# Mutating an antibody Fv against pyocin activator protein PrtN

The target was pyocin activator protein PrtN from Gammaproteobacteria.

Target sequence: MTGRTARNTNNLLSTKAMLAGMFGMKPCIPLDEIATEFLDISIKTAQRKARLNELPFPTFRLGISQKSPWYVNLDDLAIYIDERSSSARKAWQRAMI

Starting Fv, with heavy (HC) and light (LC) chains each numbered sequentially: VH: QVQLVQSGAEVKKPGASVKVSCKAFGYTFTDYFIHWVRQAPGQGLEWVGWIDAEYGETRYAQKFQGRVTMTRDTSISTAYMELSRLRSDDTAVYYCARSLGPQSLGIASWGQGTMVTVSS VL: DIQMTQSPSSVSASVGDRVTIACQASQYIFFELNWYQQRPGKAPQLLIYKASSLHSGVPSRFSGSGSGTDFTLTINSLQPEDFATYYCQQGYIGILTFGGGTKLEIK

The two are predicted to dock like this:
Amino acid sequence: MTGRTARNTNNLLSTKAMLAGMFGMKPCIPLDEIATEFLDISIKTAQRKARLNELPFPTFRLGISQKSPWYVNLDDLAIYIDERSSSARKAWQRAMI
Amino acid sequence: QVQLVQSGAEVKKPGASVKVSCKAFGYTFTDYFIHWVRQAPGQGLEWVGWIDAEYGETRYAQKFQGRVTMTRDTSISTAYMELSRLRSDDTAVYYCARSLGPQSLGIASWGQGTMVTVSS
Amino acid sequence: DIQMTQSPSSVSASVGDRVTIACQASQYIFFELNWYQQRPGKAPQLLIYKASSLHSGVPSRFSGSGSGTDFTLTINSLQPEDFATYYCQQGYIGILTFGGGTKLEIK
Repeated sequence: MTGRTARNTNNLLSTKAMLAGMFGMKPCIPLDEIATEFLDISIKTAQRKARLNELPFPTFRLGISQKSPWYVNLDDLAIYIDERSSSARKAWQRAMI
Repeated sequence: QVQLVQSGAEVKKPGASVKVSCKAFGYTFTDYFIHWVRQAPGQGLEWVGWIDAEYGETRYAQKFQGRVTMTRDTSISTAYMELSRLRSDDTAVYYCARSLGPQSLGIASWGQGTMVTVSS
Repeated sequence: DIQMTQSPSSVSASVGDRVTIACQASQYIFFELNWYQQRPGKAPQLLIYKASSLHSGVPSRFSGSGSGTDFTLTINSLQPEDFATYYCQQGYIGILTFGGGTKLEIK
């Protein structure tokens, strides 16, 4: 995949808007709020994967404490969603030849 | 000041195993990951794997899966890498290195390297 | 898995020159790309993390840019100590991969 199309950029803006509506117009989303619905894993598993850097998007803590919550940028979550959708569409298209 | 001191050079025959140690100084050992990276003579860097110093969990590059074991002893702030069934193309300098931060991403502080030579 | 293509494989330049090294990922990796410098006979050292952040103690003549799949390391006003090999490295999902390296030689 050599780059993004203009259509992908428009999808990203729509995805960002929908996520902003879901999460109260915040730039950072607590990982705990998306673990089950978006990732189909427990909160504890999501937190462990964040430490191991095994989630499919960047995560960070705002505080210094190892007990501080993990967050994801809304923009990065939107990119992840759009990349998953694009990959699935391509796989579906190849199977339908 | 962060420092990683590795065990000395090893010469092994094909089929043998090697265990390299990496002692950490100047930071809280359990707060970071230890990576192992190797470099064959005249070649580029190749990531072997990492260990979570606190919980002992590991991840290995697929090429080494089944031949490498990474462990640590938190009481002496030391990490280990054991590579089994050695072959001549395992000849390389093996580095341990600490992660940049508390996640497994990135590598900041490197040990001096341990030359492992595998020859008939 | 994620392949990292680094170019050029070598470059000759003079003290004072500006050099640009490219690194391309085979899939989207956000900004999860790091740059390392390795002088002959020495262990590698971190220069830049998360595509554009300078590691502590790294001179400001080094800069990094890019996100997604295309990344660039730029060295402004080369110094004698900058003649070394440079590696990019991705750390997107738990598995690290290095680029093939770029050897920067004195002209």

All structures and binding effects here were computed rather than measured, and may be mistaken.

## 1. LC Y92K

In the starting design, the first template, LC Y92 lay against target P56 and hydrogen-bonded to its backbone, while its own backbone bonded to target N53. Against that template, LC Y92K was predicted to be the weaker binder. The mutant could not be placed reliably, but lysine presumably made a poor substitute for a ring resting on proline.

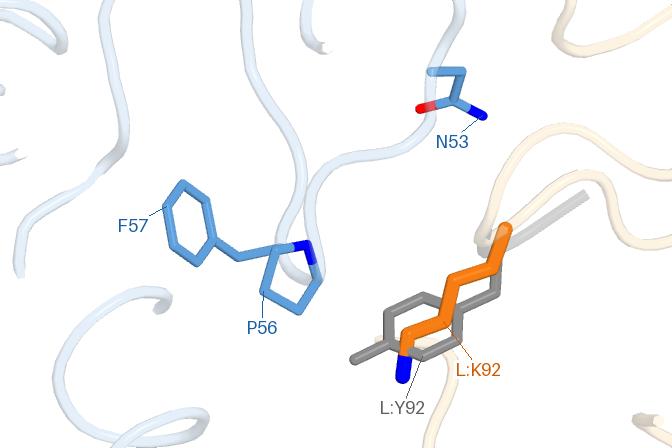
LC Y92K, with the old side chain in gray, the new one in orange and target N53, P56 and F57 in blue. Throughout, dashed lines are the polar contacts of just the one model drawn; a bond that most other predictions lack is treated as absent in the text.

## 2. HC D52R

HC D52R reversed the charge of an aspartate that formed a salt bridge with target R51. Modelled binding was impaired. No dependable structure emerged, though repulsion between the arginines was the likely cause.

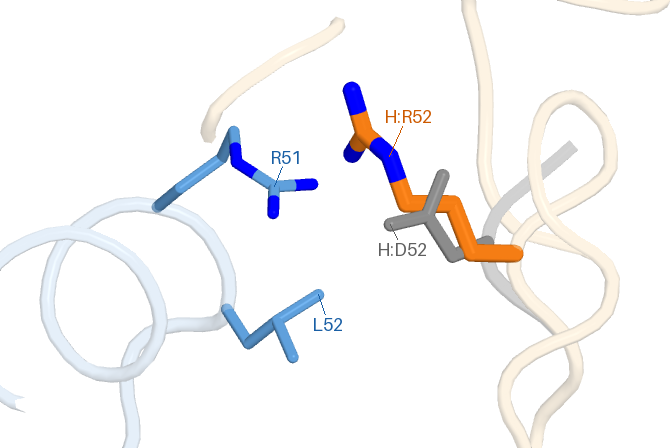
HC D52R with target R51 and L52.

## 3. LC I93M

LC I93M replaced a branched side chain that touched target E54 and P56. This mutant was expected to bind more strongly, and it became the template.

Methionine kept those contacts and also reached target L55, probably because it is longer and more flexible. Elsewhere, HC E57 gained a salt bridge to target R51, while HC Q103 lost its hydrogen bonds to target T59 and the A50 backbone.

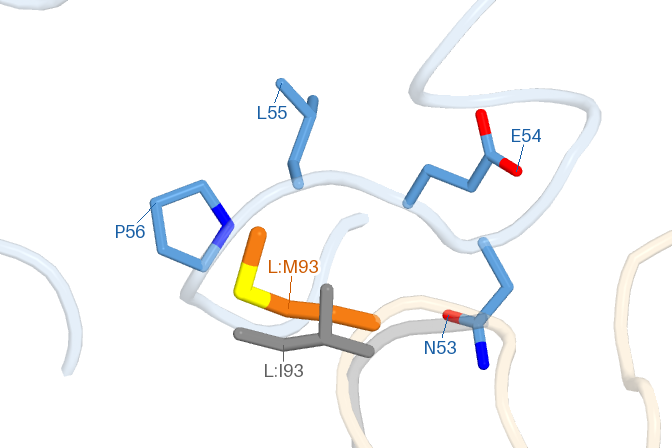
LC I93M beside target N53, E54, L55 and P56.

## 4. HC W50Q

HC W50Q removed an indole that rested on target L52. Predicted binding was judged worse than the template's. Glutamine only grazed the leucine, which suggested that L52 needed a broad hydrophobic partner. HC Q103 gained hydrogen bonds to target T59, and HC R59 no longer sat near the like charge of target R48, but these changes apparently did not compensate.

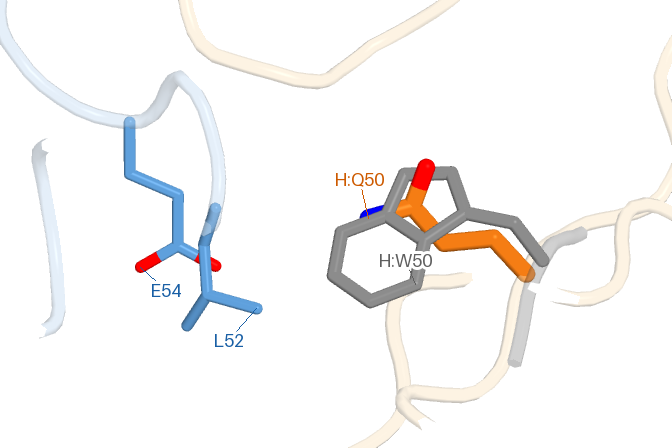
HC W50Q with target L52 and E54.

## 5. LC G94Q

LC G94Q added a side chain to a glycine that made a main-chain hydrogen bond with the backbone of target N53. The computed affinity trailed the template's. The new contacts were uncertain, but a side chain may have crowded the site or strained a loop conformation suited to glycine.

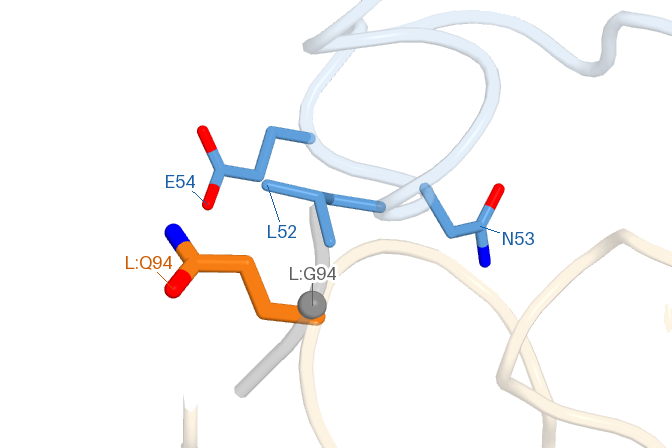
LC G94Q beside target L52, N53 and E54.

## 6. HC D31Y

HC D31Y put a ring in place of an aspartate that, in this template, only brushed target Q66. The mutant was predicted to be about as good a binder, and it was not kept. Tyrosine made equally marginal contact with Q66, so the position appeared to contribute little.

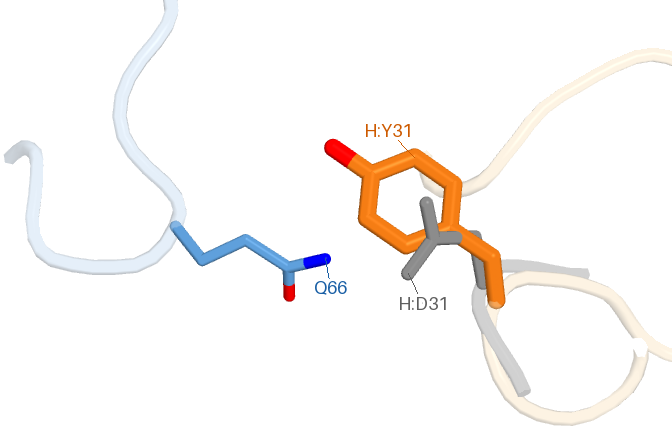
HC D31Y with target Q66.

## 7. HC Q103D

HC Q103D shortened and charged a CDR-H3 side chain that lay against target R61 and W70. Binding was severely impaired in the prediction, and the mutant's placement was unreliable. Despite the nearby arginine, aspartate may have been too short to keep the packing and too costly to strip of water.

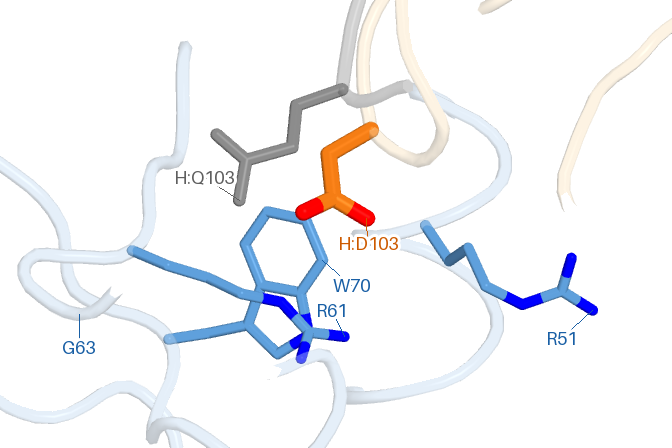
HC Q103D with target R51, R61 and W70.

## 8. LC G91S

LC G91S altered another glycine whose backbone hydrogen-bonded to target N53. The mutant was expected to bind about as strongly as the template, which stayed in place. Serine retained only a glancing contact with N53. The contacts did not explain why losing the bond cost so little.

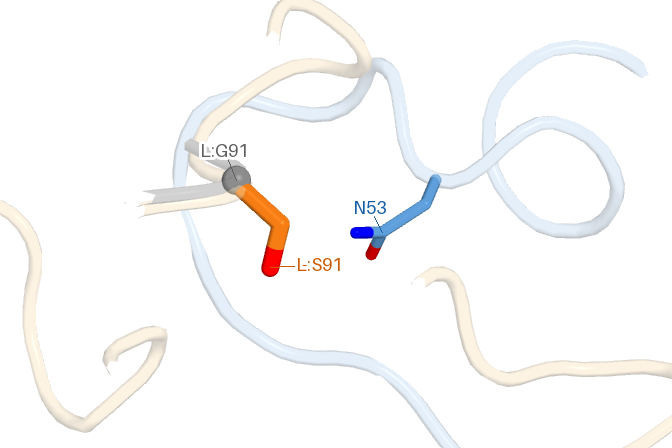
LC G91S beside target N53.

## 9. HC Q103W

HC Q103W put a bulky ring system where glutamine met target R61 and W70. Its computed binding was judged far worse. No trustworthy pose resulted. Taken with the aspartate mutant, this suggested a site suited to a neutral polar side chain of glutamine's size.

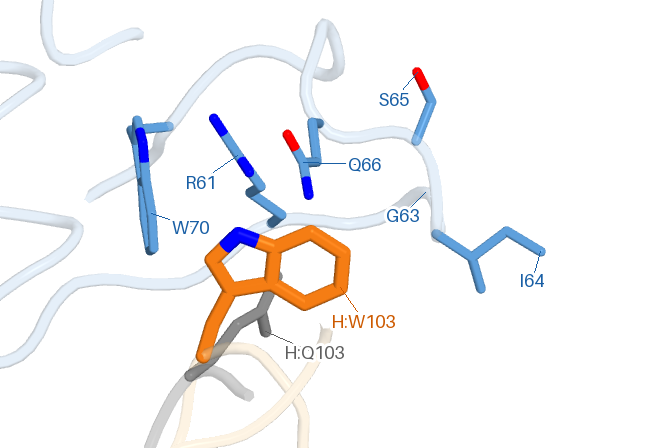
HC Q103W with target R61, Q66 and W70.

## 10. HC F33D

HC F33D exchanged a phenyl ring lying on target L52 for a carboxylate. The predicted affinity fell far below the template's. The mutant's contacts could not be assigned, but it probably both uncovered the leucine and placed a charge against a nonpolar surface.

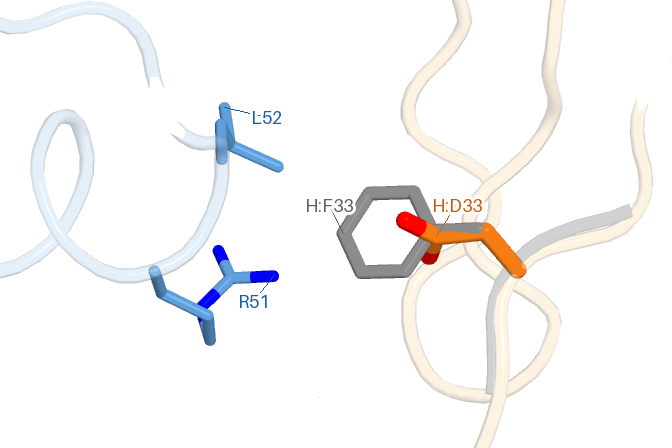
HC F33D laid onto the template's pose, with target R51 and L52.

## 11. LC Y28H

LC Y28H put a smaller ring where tyrosine touched target I79 and E83. By prediction it was a roughly equivalent binder, and the tyrosine stayed. Histidine kept the E83 contact but lost I79, which perhaps mattered little because LC F30 also covered that residue.

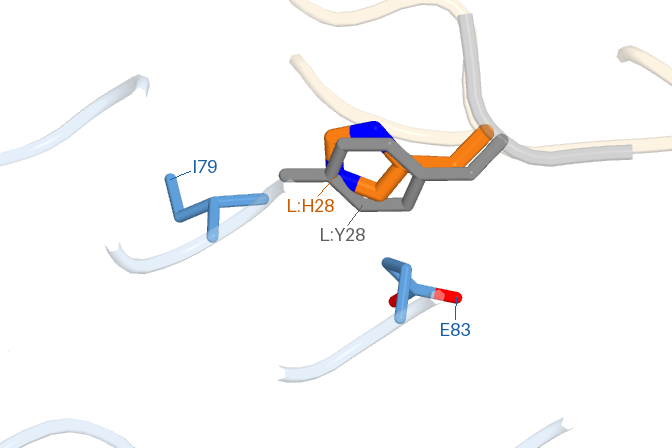
LC Y28H with target I79 and E83.

## 12. LC G94Y

LC G94Y placed an aromatic side chain on the glycine bonded to the backbone of target N53. Modelled binding was greatly impaired, and the geometry was left unresolved. Tyrosine cost more than glutamine had, consistent with a site that had little room for a side chain.

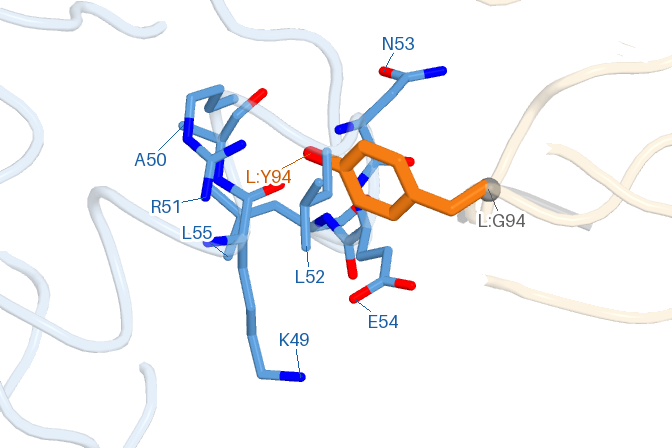
LC G94Y superimposed on the template's pose, with target K49 through L55.

## 13. LC M93H

LC M93H replaced the methionine that ran along target E54, L55 and P56. This mutant was expected to bind much more weakly than the template. Its contacts were uncertain, but a rigid, polar imidazole probably fitted badly on a surface that accepted isoleucine and favored methionine.

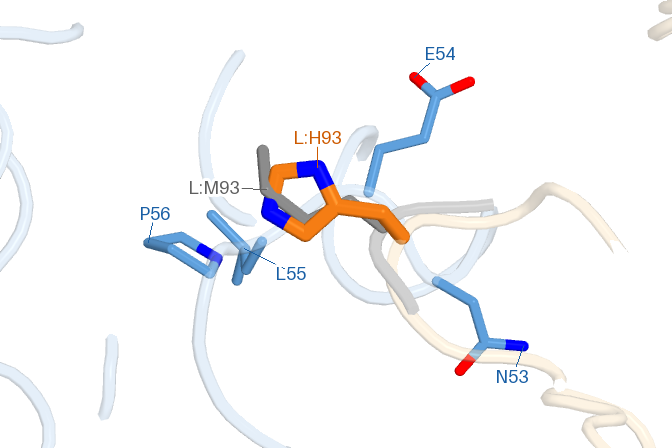
LC M93H beside target N53, E54, L55 and P56.

## 14. HC R59F

HC R59F removed an arginine that lay against target E54 and formed a salt bridge with it, while also sitting near the positive charge of target R48. Predicted binding was judged far worse. No reliable complex was obtained, but the pairing with E54 seemed to be worth more than any relief from repulsion.

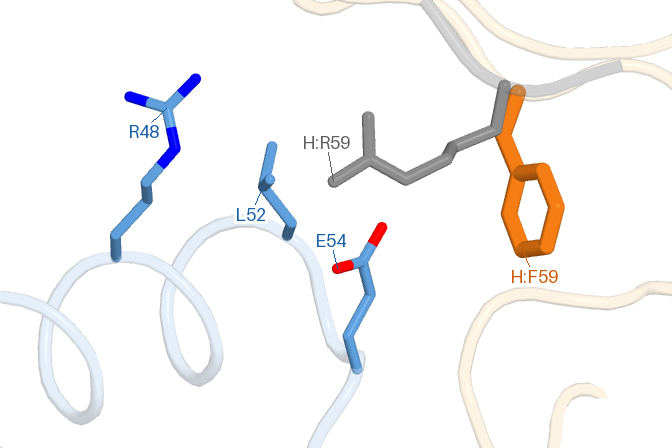
HC R59F with target R48, L52 and E54.

## 15. LC F31N

LC F31N swapped a ring resting on target P58 for a small amide. The computed affinity exceeded the template's, and the mutation was carried forward alongside LC I93M.

Asparagine only skimmed P58, but contacts shifted elsewhere. HC F33 and HC Q103 both met target R51, and HC Q103 regained its hydrogen bond to the target A50 backbone. Meanwhile HC E57 lost its salt bridge to target R51, HC R59 its packing against target E54, and LC Y28 its contact with target E83. Removing the ring may have let the Fv settle more favorably, since the local contact alone did not explain the gain.

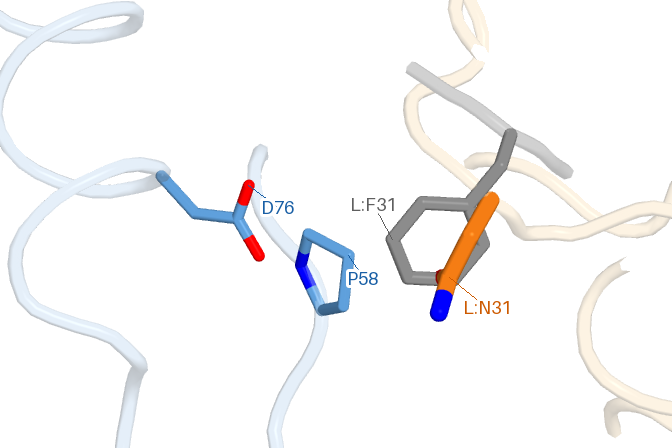
LC F31N with target P58 and D76.

## 16. LC N31P

LC N31P replaced the new asparagine at the fringe of target P58. Versus the template, it was predicted to be the weaker binder.

Proline made no persistent target contact. HC F33 and HC Q103 lost the contacts they had just gained, although HC R59, LC Y28 and LC F30 picked up packing against target E54, E83 and Y80, respectively. Small size was apparently not enough, and proline may have constrained CDR-L1 in a way that undid the better seating.

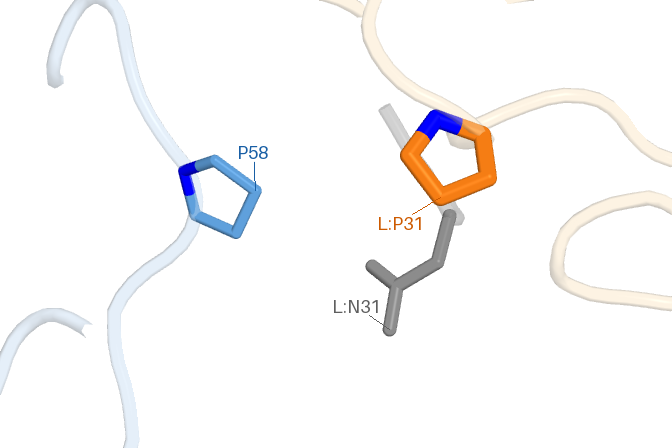
LC N31P beside target P58.

## 17. HC S104P

HC S104P replaced a serine that hydrogen-bonded to the target backbone at L52 and, through its own main chain, at R51. Modelled binding improved, and this mutant became the template.

Proline gave up those bonds and instead sat against target L52 and N53, while HC Q103 shifted its packing from target R51 to N53. The ring probably added nonpolar contact and may have stiffened CDR-H3 in a suitable shape.

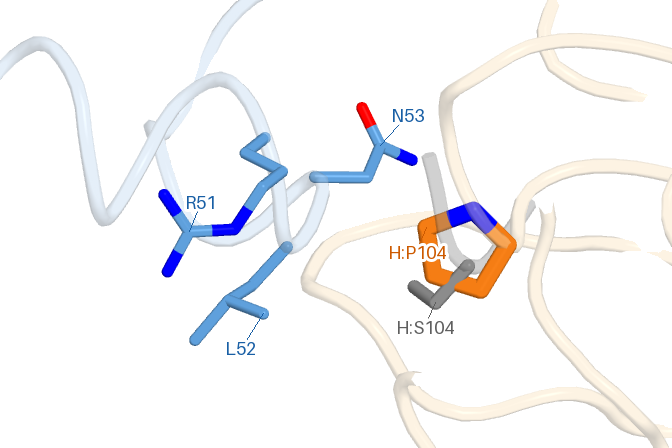
HC S104P with target R51, L52 and N53.

## 18. HC Q103D

HC Q103D was tried again in the new template, where glutamine hydrogen-bonded to target T59 and the A50 backbone and lay against target N53 and W70. The mutant was expected to bind more weakly. Aspartate made only a faint contact with target R51, and LC M93 lost its packing against target E54. The shorter acid, lacking an amide donor, probably could not sustain glutamine's network.

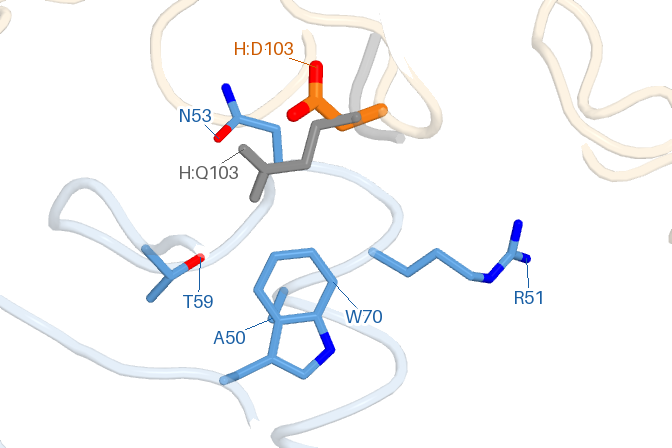
HC Q103D with target A50, R51, N53, T59 and W70.

## The resulting design

The best design carried LC I93M, LC F31N and HC S104P. It was predicted to bind far better than the start, with moderate confidence in the modelled interface.

Final sequence: VH: QVQLVQSGAEVKKPGASVKVSCKAFGYTFTDYFIHWVRQAPGQGLEWVGWIDAEYGETRYAQKFQGRVTMTRDTSISTAYMELSRLRSDDTAVYYCARSLGPQPLGIASWGQGTMVTVSS VL: DIQMTQSPSSVSASVGDRVTIACQASQYIFNELNWYQQRPGKAPQLLIYKASSLHSGVPSRFSGSGSGTDFTLTINSLQPEDFATYYCQQGYMGILTFGGGTKLEIK

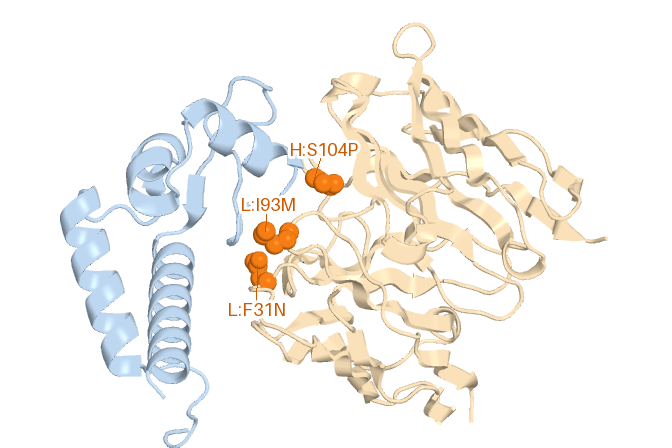
The final complex, with the target in pale blue, the Fv in pale orange and the side chains changed from the start as orange spheres.

## What PrtN wants from a binder

The predictions favored a binder built around the target stretch from R51 to P56. Target L52 was best covered by aromatic rings at HC 33 and HC 50, joined by proline at HC 104. The flanking charges called for complementary partners, with HC D52 facing target R51 and HC R59 facing target E54. At HC 103, glutamine's neutral amide was preferred to both a short acid and a bulky ring.

In CDR-L3, the models favored tyrosine at LC 92 against target P56, a flexible hydrophobic methionine at LC 93, and glycine at LC 94 beside the target N53 backbone. LC 31 did best as asparagine, despite making little contact, while HC 31, LC 28 and LC 91 tolerated the substitutions tried.

The changes to avoid, on these predictions, were polar replacements for the rings on target L52, loss of the salt bridges from HC 52 and HC 59, lysine at LC 92, histidine at LC 93, bulk at LC 94 and proline at LC 31.